Scientist: The target is the DNA-binding protein HU from Helicobacter pylori.

Target sequence: MNKAEFIDLVKKAGKYNSKREAEEAINAFTLAVETALSKGESVELVGFGKFETAEQKGKEGKVPGSDKTYKTEDKRVPKFKPGKILKQKVEEGK

Starting minibinder: MRIRLSPKFHGALTAIFLVIVREVRRAMADDPDVTDDDIMNIAGLRLLRRMRAIAQGLDDDEENQ

Structure prediction before any mutation:
Amino acid sequence: MNKAEFIDLVKKAGKYNSKREAEEAINAFTLAVETALSKGESVELVGFGKFETAEQKGKEGKVPGSDKTYKTEDKRVPKFKPGKILKQKVEEGK
Amino acid sequence: MRIRLSPKFHGALTAIFLVIVREVRRAMADDPDVTDDDIMNIAGLRLLRRMRAIAQGLDDDEENQ
């Protein structure tokens, strides 16, 4: 799904009057969510789900085709937890 | 923080999320360790990533980790 298709789907599903209006909604939403996550806060979207951060443990291993090893550090990564209503819709669409 | 989505945007996000869930489910059909919870987590993160790319003015950049 490319950018134009994504914006068109937002416009269609959200019944926006224009692609510009749909894109503005995307921008505002994205800014709000990423701002909160950058502060370490979770973001609960009522009736949809929750974006939050969790710790990802570091990894060690060998570089394929090399004698070198690599090691990654623990870091905080975003996670999404769907709410009950959204999970139900996923089950219905199976 | 709790955000109340407008009905328009809530409907749009739900529709797109379901599309991405189908994409992820097909991509991971052969992995026996992947649960529906894993698929939904991946789909939600892909949704946010695609929106971020749009907000930054980036085109079709497929960033698979």

All structures and effects on binding here are computed by a prediction model, not measured.

What does mutating the binder with F9→I/L13→W/M40→W do?

Colleague: It is predicted to impair binding. In the binder's first helix, F9 rests against target A25, I26 and F29, which the shorter, branched isoleucine no longer reaches. W13 keeps leucine's partners, while W40 in the second helix loses target V90. Lost hydrophobic contact is a likely cost.

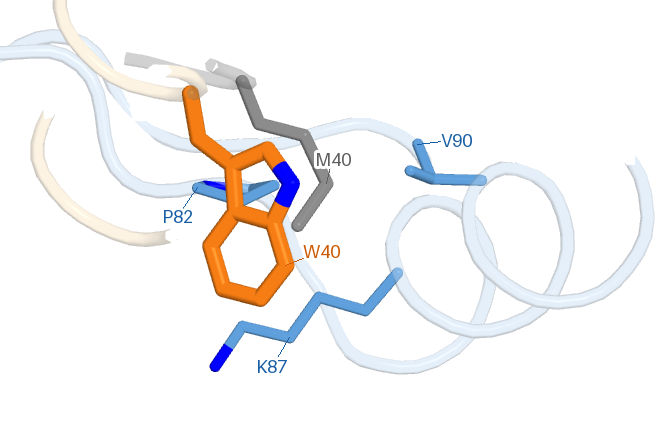
M40→W near target P82, K87 and V90, with the old side chain gray, the new one orange and target residues blue. Each close-up shows one of several predicted models, with close polar atoms joined by dashes; a bond that most other predictions lack is treated as absent in the text.

Scientist: What about F17→L/M51→Q?

Colleague: Predicted binding is impaired. Binder F17 sits among target F48, F80, L86 and V90, and leucine loses V90. Glutamine at 51 gives up target F29 and brings a polar amide into greasy surroundings. Either mutation could be responsible.

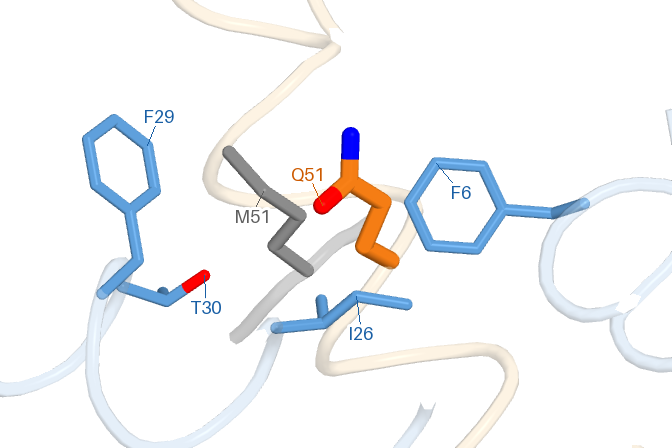
M51→Q with target F6, I26, F29 and T30.

Scientist: And I3→L/I16→L/I54→V?

Colleague: Predicted binding stays about the same. These conservative swaps keep their hydrophobic partners, and L3, in the binder's strand, retains its backbone hydrogen bonds to target E44 and V46.

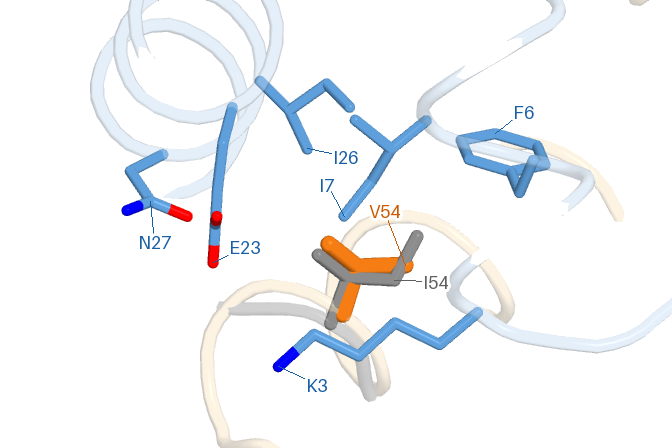
I54→V with target K3, F6, I7, E23, I26 and N27.

Scientist: How does G44→Y/M51→V fare?

Colleague: It is predicted to impair binding severely. The model cannot place the binder reliably, so there are no new contacts to read. Binder G44 lies close to target F51 and F80, perhaps leaving no room for tyrosine, and valine may fall short of the target F6, I26 and F29 that methionine reaches.

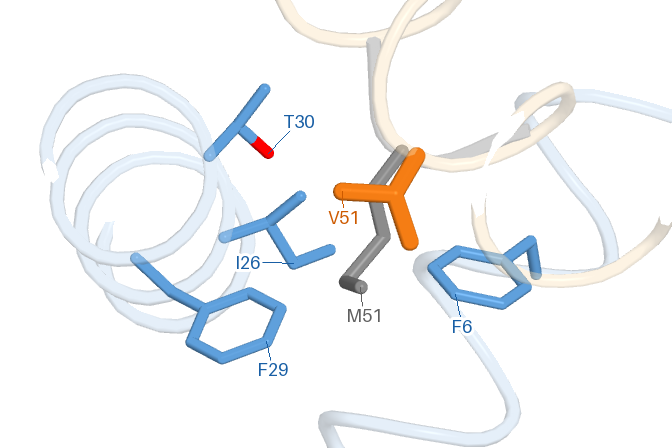
M51→V with target F6, I26, F29 and T30.

Scientist: What happens with H10→Q/I16→L?

Colleague: There is little predicted change. Glutamine loses contact with target F48 but preserves histidine's hydrogen bond to the target G47 backbone, so the ring seems dispensable. L16 stays on target F6, trading L9 and V10 for M1.

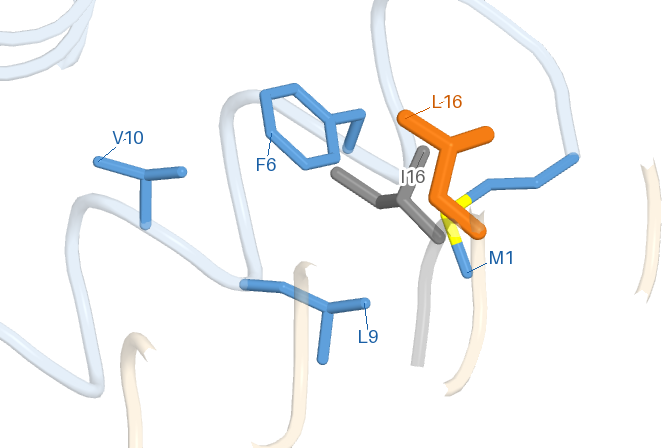
I16→L with target M1, F6, L9 and V10.

Scientist: And F9→M/A55→L?

Colleague: That step is predicted to improve binding and becomes the best design so far. Flexible methionine keeps target A25, I26 and F29, the patch isoleucine lost. L55, in the second helix, adds target L31 to alanine's N27 and T30. Binder K8 also gains a hydrogen bond to the target K15 backbone. Broader hydrophobic coverage may help, though neither mutation is tested alone.

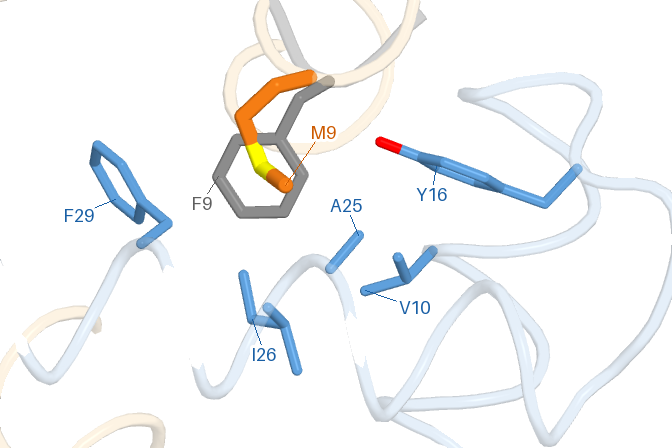
F9→M with target V10, Y16, A25, I26 and F29.

Scientist: Building on that, what does M1→I/A12→T do?

Colleague: It impairs predicted binding. I1 keeps the strand pairing but touches target V43 instead of A36. T12 stays on target V10 and adds a hydrogen bond to the G14 backbone. Losses elsewhere may outweigh that, including binder K8's new bond and binder M9's contact with target I26.

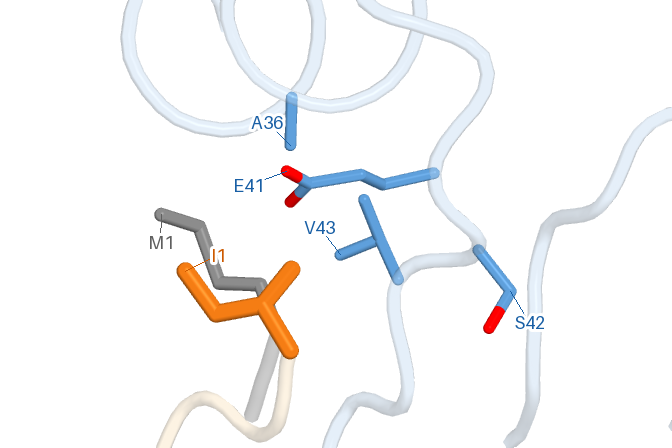
M1→I with target A36, E41, S42 and V43.

Scientist: What about M1→E/A12→H/E23→S?

Colleague: Binding is predicted to be impaired, and the binder shifts position. E1 loses target A36 and the backbone bond to S42, suggesting that a charge suits this strand end poorly. The bulkier H12 leaves target V10 for M1 and L9, while S23 loses a faint contact with target M1.

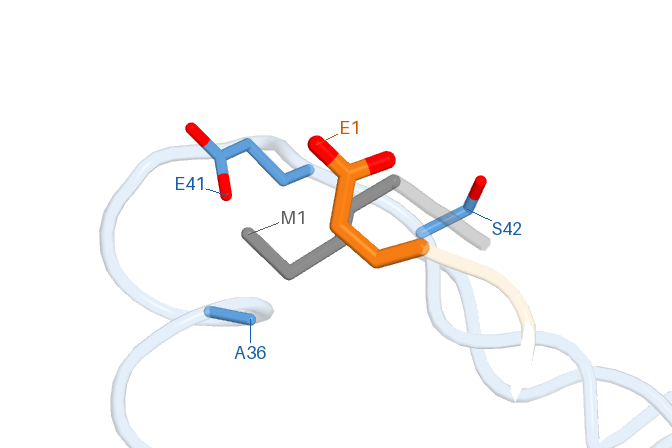
M1→E with target A36, E41 and S42.

Scientist: And R2→M/A15→E?

Colleague: Predicted binding is essentially unchanged. Binder position 2 exchanges its salt bridge with target E44 for nonpolar contact with V46, and E15 settles against target A13. That salt bridge appears replaceable.

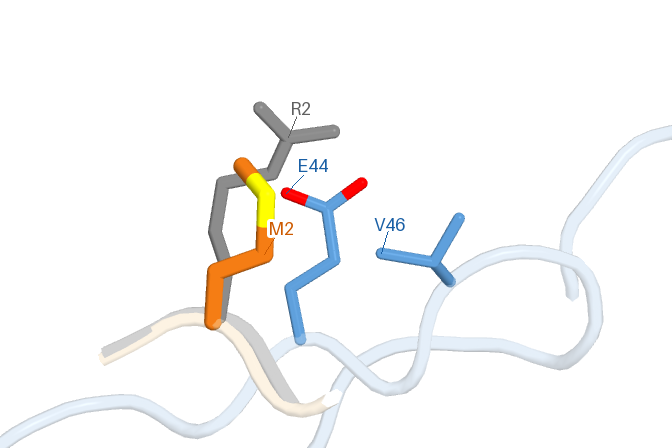
R2→M with target E44 and V46.

Scientist: What comes of I3→Y/L47→F?

Colleague: The pair is predicted to impair binding. Y3 keeps the strand bonds and target V43 and L45, while F47 stays on target F48 but swaps F6 for F51. Binder L5 also loses target F48. The rings may crowd sites that suit aliphatic side chains.

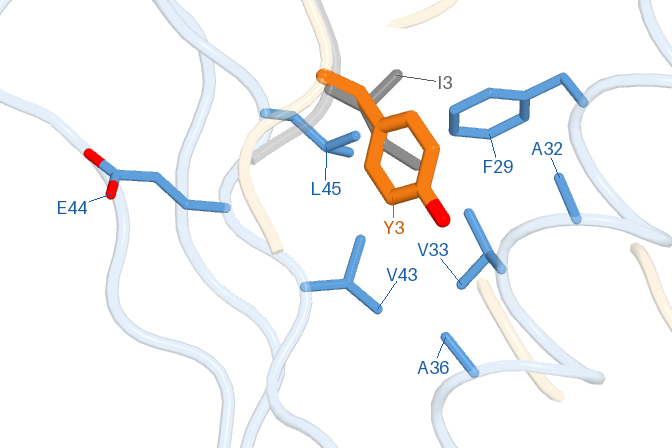
I3→Y with target F29, A32, V33, A36, V43, E44 and L45.

Scientist: And R50→I/R52→L/I54→L?

Colleague: Predicted binding holds about level. I50 touches target F6 as arginine does. L52 loses the salt bridge to target E34 but still touches it and adds T30, while L54 adds target I7. Nonpolar contact may compensate for the lost charge pair.

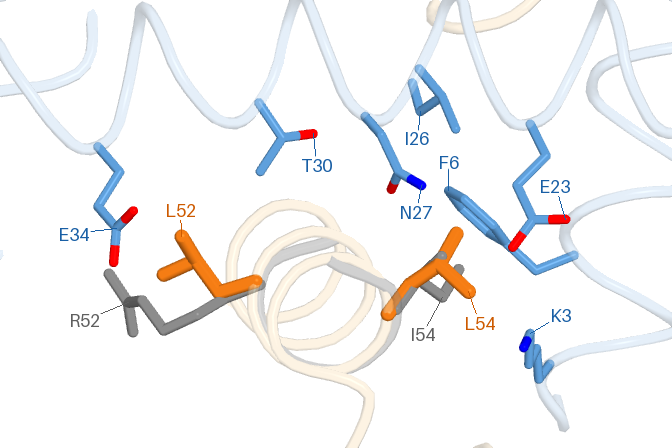
I54→L and R52→L with target K3, F6, E23, I26, N27, T30 and E34.

Scientist: What does I16→L/D60→P/E62→D do?

Colleague: It improves predicted binding, giving a new best design so far. L16 keeps target F6, L9 and V10, and position 62 remains free of steady contact. In the binder's tail, P60 nestles against target N2 and K3, which aspartate only grazes, and neighboring D61 gains hydrogen bonds to the target M1 and N2 backbone. Proline may steady the tail, though its effect is not isolated.

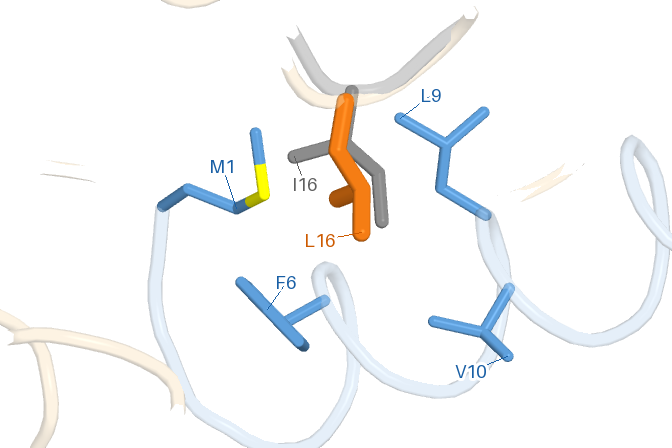
I16→L with target M1, F6, L9 and V10.

Scientist: From there, what about L16→I/L55→A/P60→L?

Colleague: That is predicted to impair binding. I16 has the same partners, but A55 gives up target L31. L60 adds target F6, yet binder D61 loses its bond to target M1. This fits a role for leucine's reach at 55, proline's rigidity at 60, or both.

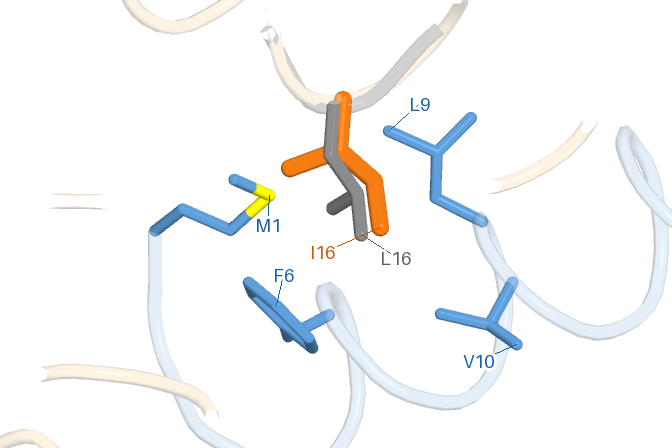
L16→I with target M1, F6, L9 and V10.

Scientist: And F17→M/L45→A?

Colleague: The prediction is impaired binding. Like leucine earlier, methionine at 17 misses target V90, suggesting that phenylalanine fills this pocket better. A45 also loses target P78 and K79 and only brushes F80.

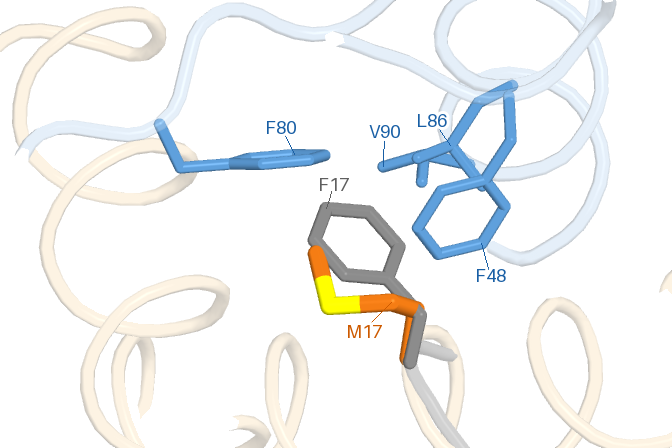
F17→M with target F48, F80, L86 and V90.

Scientist: How about I3→D/D36→E/L47→A?

Colleague: Predicted binding is greatly impaired. D3 loses target V43 and L45 and the backbone bond to E44, while A47 loses target F6 and F48. E36 keeps the salt bridge to target K94, so the two stripped hydrophobic anchors are the likelier causes.

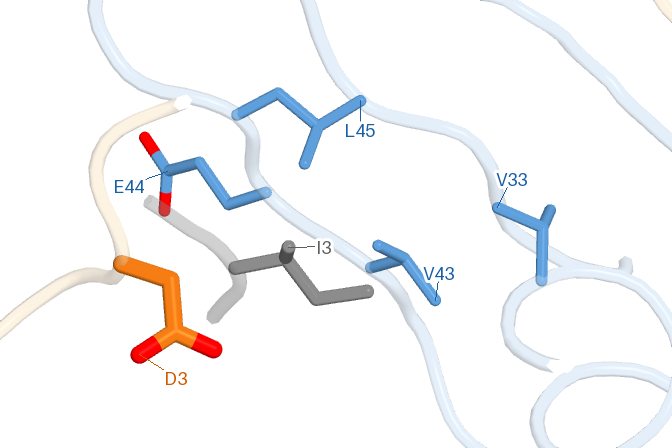
I3→D with target V33, V43, E44 and L45.

Scientist: What does R2→S/L18→Y/L48→Y do?

Colleague: It is predicted to impair binding sharply. S2 loses the salt bridge to target E44 without methionine's nonpolar contact to replace it, and Y18 keeps target V90 but loses K89. Y48 adds target V33, E34 and L37 to F51, so more contact is no guarantee. These changes do not clearly explain so large a drop.

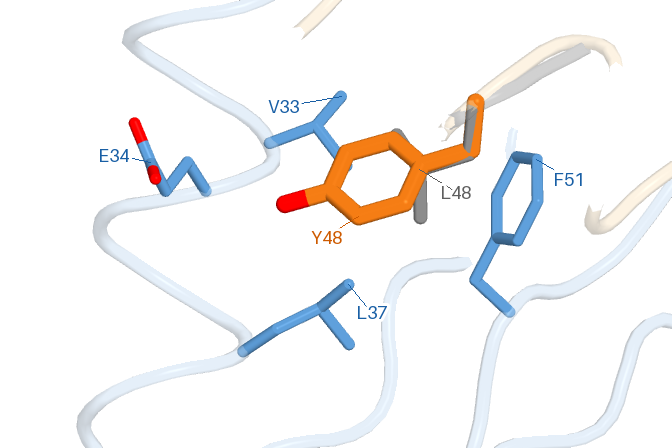
L48→Y with target V33, E34, L37 and F51.

Scientist: And M51→Q/D61→M?

Colleague: Predicted binding is heavily impaired here too. Q51 hydrogen-bonds to target T30 but again loses F29, and binder L47 again loses target F6. M61 forfeits the bonds to target M1 and N2, probably because methionine lacks aspartate's accepting oxygens.

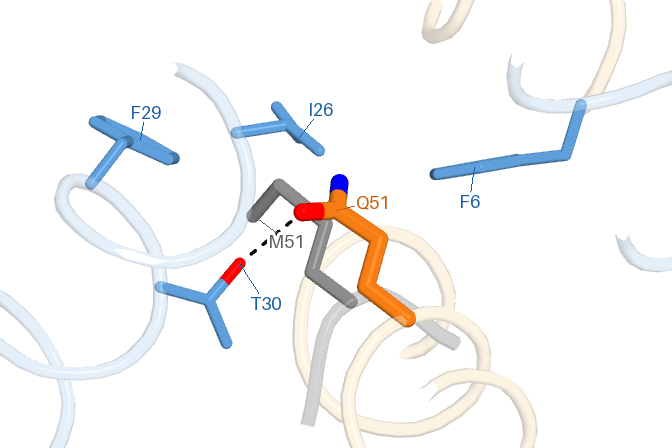
M51→Q with target F6, I26, F29 and T30.

Scientist: What about L13→K/D59→E?

Colleague: It is predicted to impair binding by a wide margin. K13 still touches target F29 and F48, but burying a charge among those rings is probably costly. E59 loses only a faint contact with target N2, making lysine the stronger suspect.

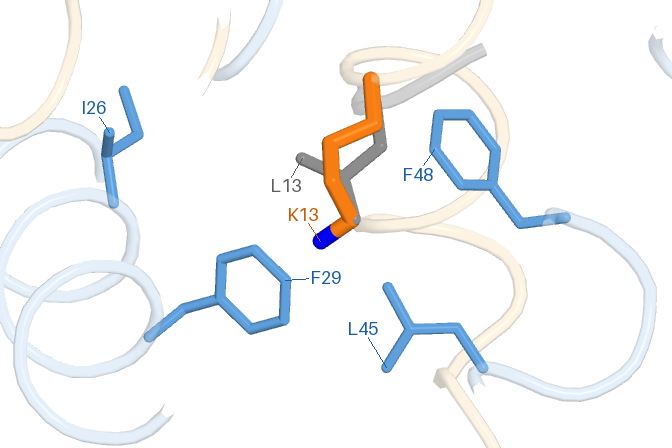
L13→K with target I26, F29, L45 and F48.

Scientist: Which design is best overall?

Colleague: The one carrying F9→M/I16→L/A55→L/D60→P/E62→D. It is predicted to bind far better than the start, with a confidently modelled interface.

Its sequence: MRIRLSPKMHGALTALFLVIVREVRRAMADDPDVTDDDIMNIAGLRLLRRMRAILQGLDPDDENQ

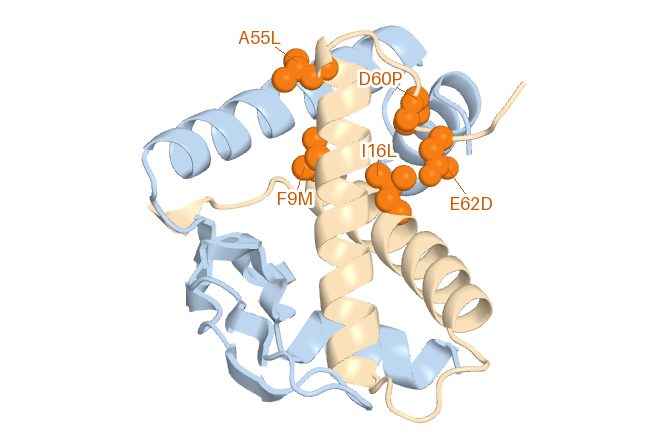
The final complex, with the target pale blue, the binder pale orange and side chains that differ from the start as orange spheres.

Scientist: So what does this target want from a binder?

Colleague: The predictions favor hydrophobic coverage of target F6, I26, F29, F48 and the pocket around F80 and V90. On the binder, that means methionine at 9 and 51, leucine at 13 and 47, and phenylalanine at 17, with leucine at 55 reaching target L31. They also favor a strand paired with target S42, E44 and V46, carrying isoleucine or leucine at 3, and a tail with P60 and D61 holding the target's N-terminus.

Binder positions 16 and 54 tolerate similar aliphatic residues, and the salt bridges at 2 and 52 appear replaceable by nonpolar contact. The predictions argue against charge at 3 or 13, glutamine at 51, shrinking the anchors to alanine, and tyrosine at 3, 44 or 48. Because the mutations come in groups, each single-position preference remains an inference.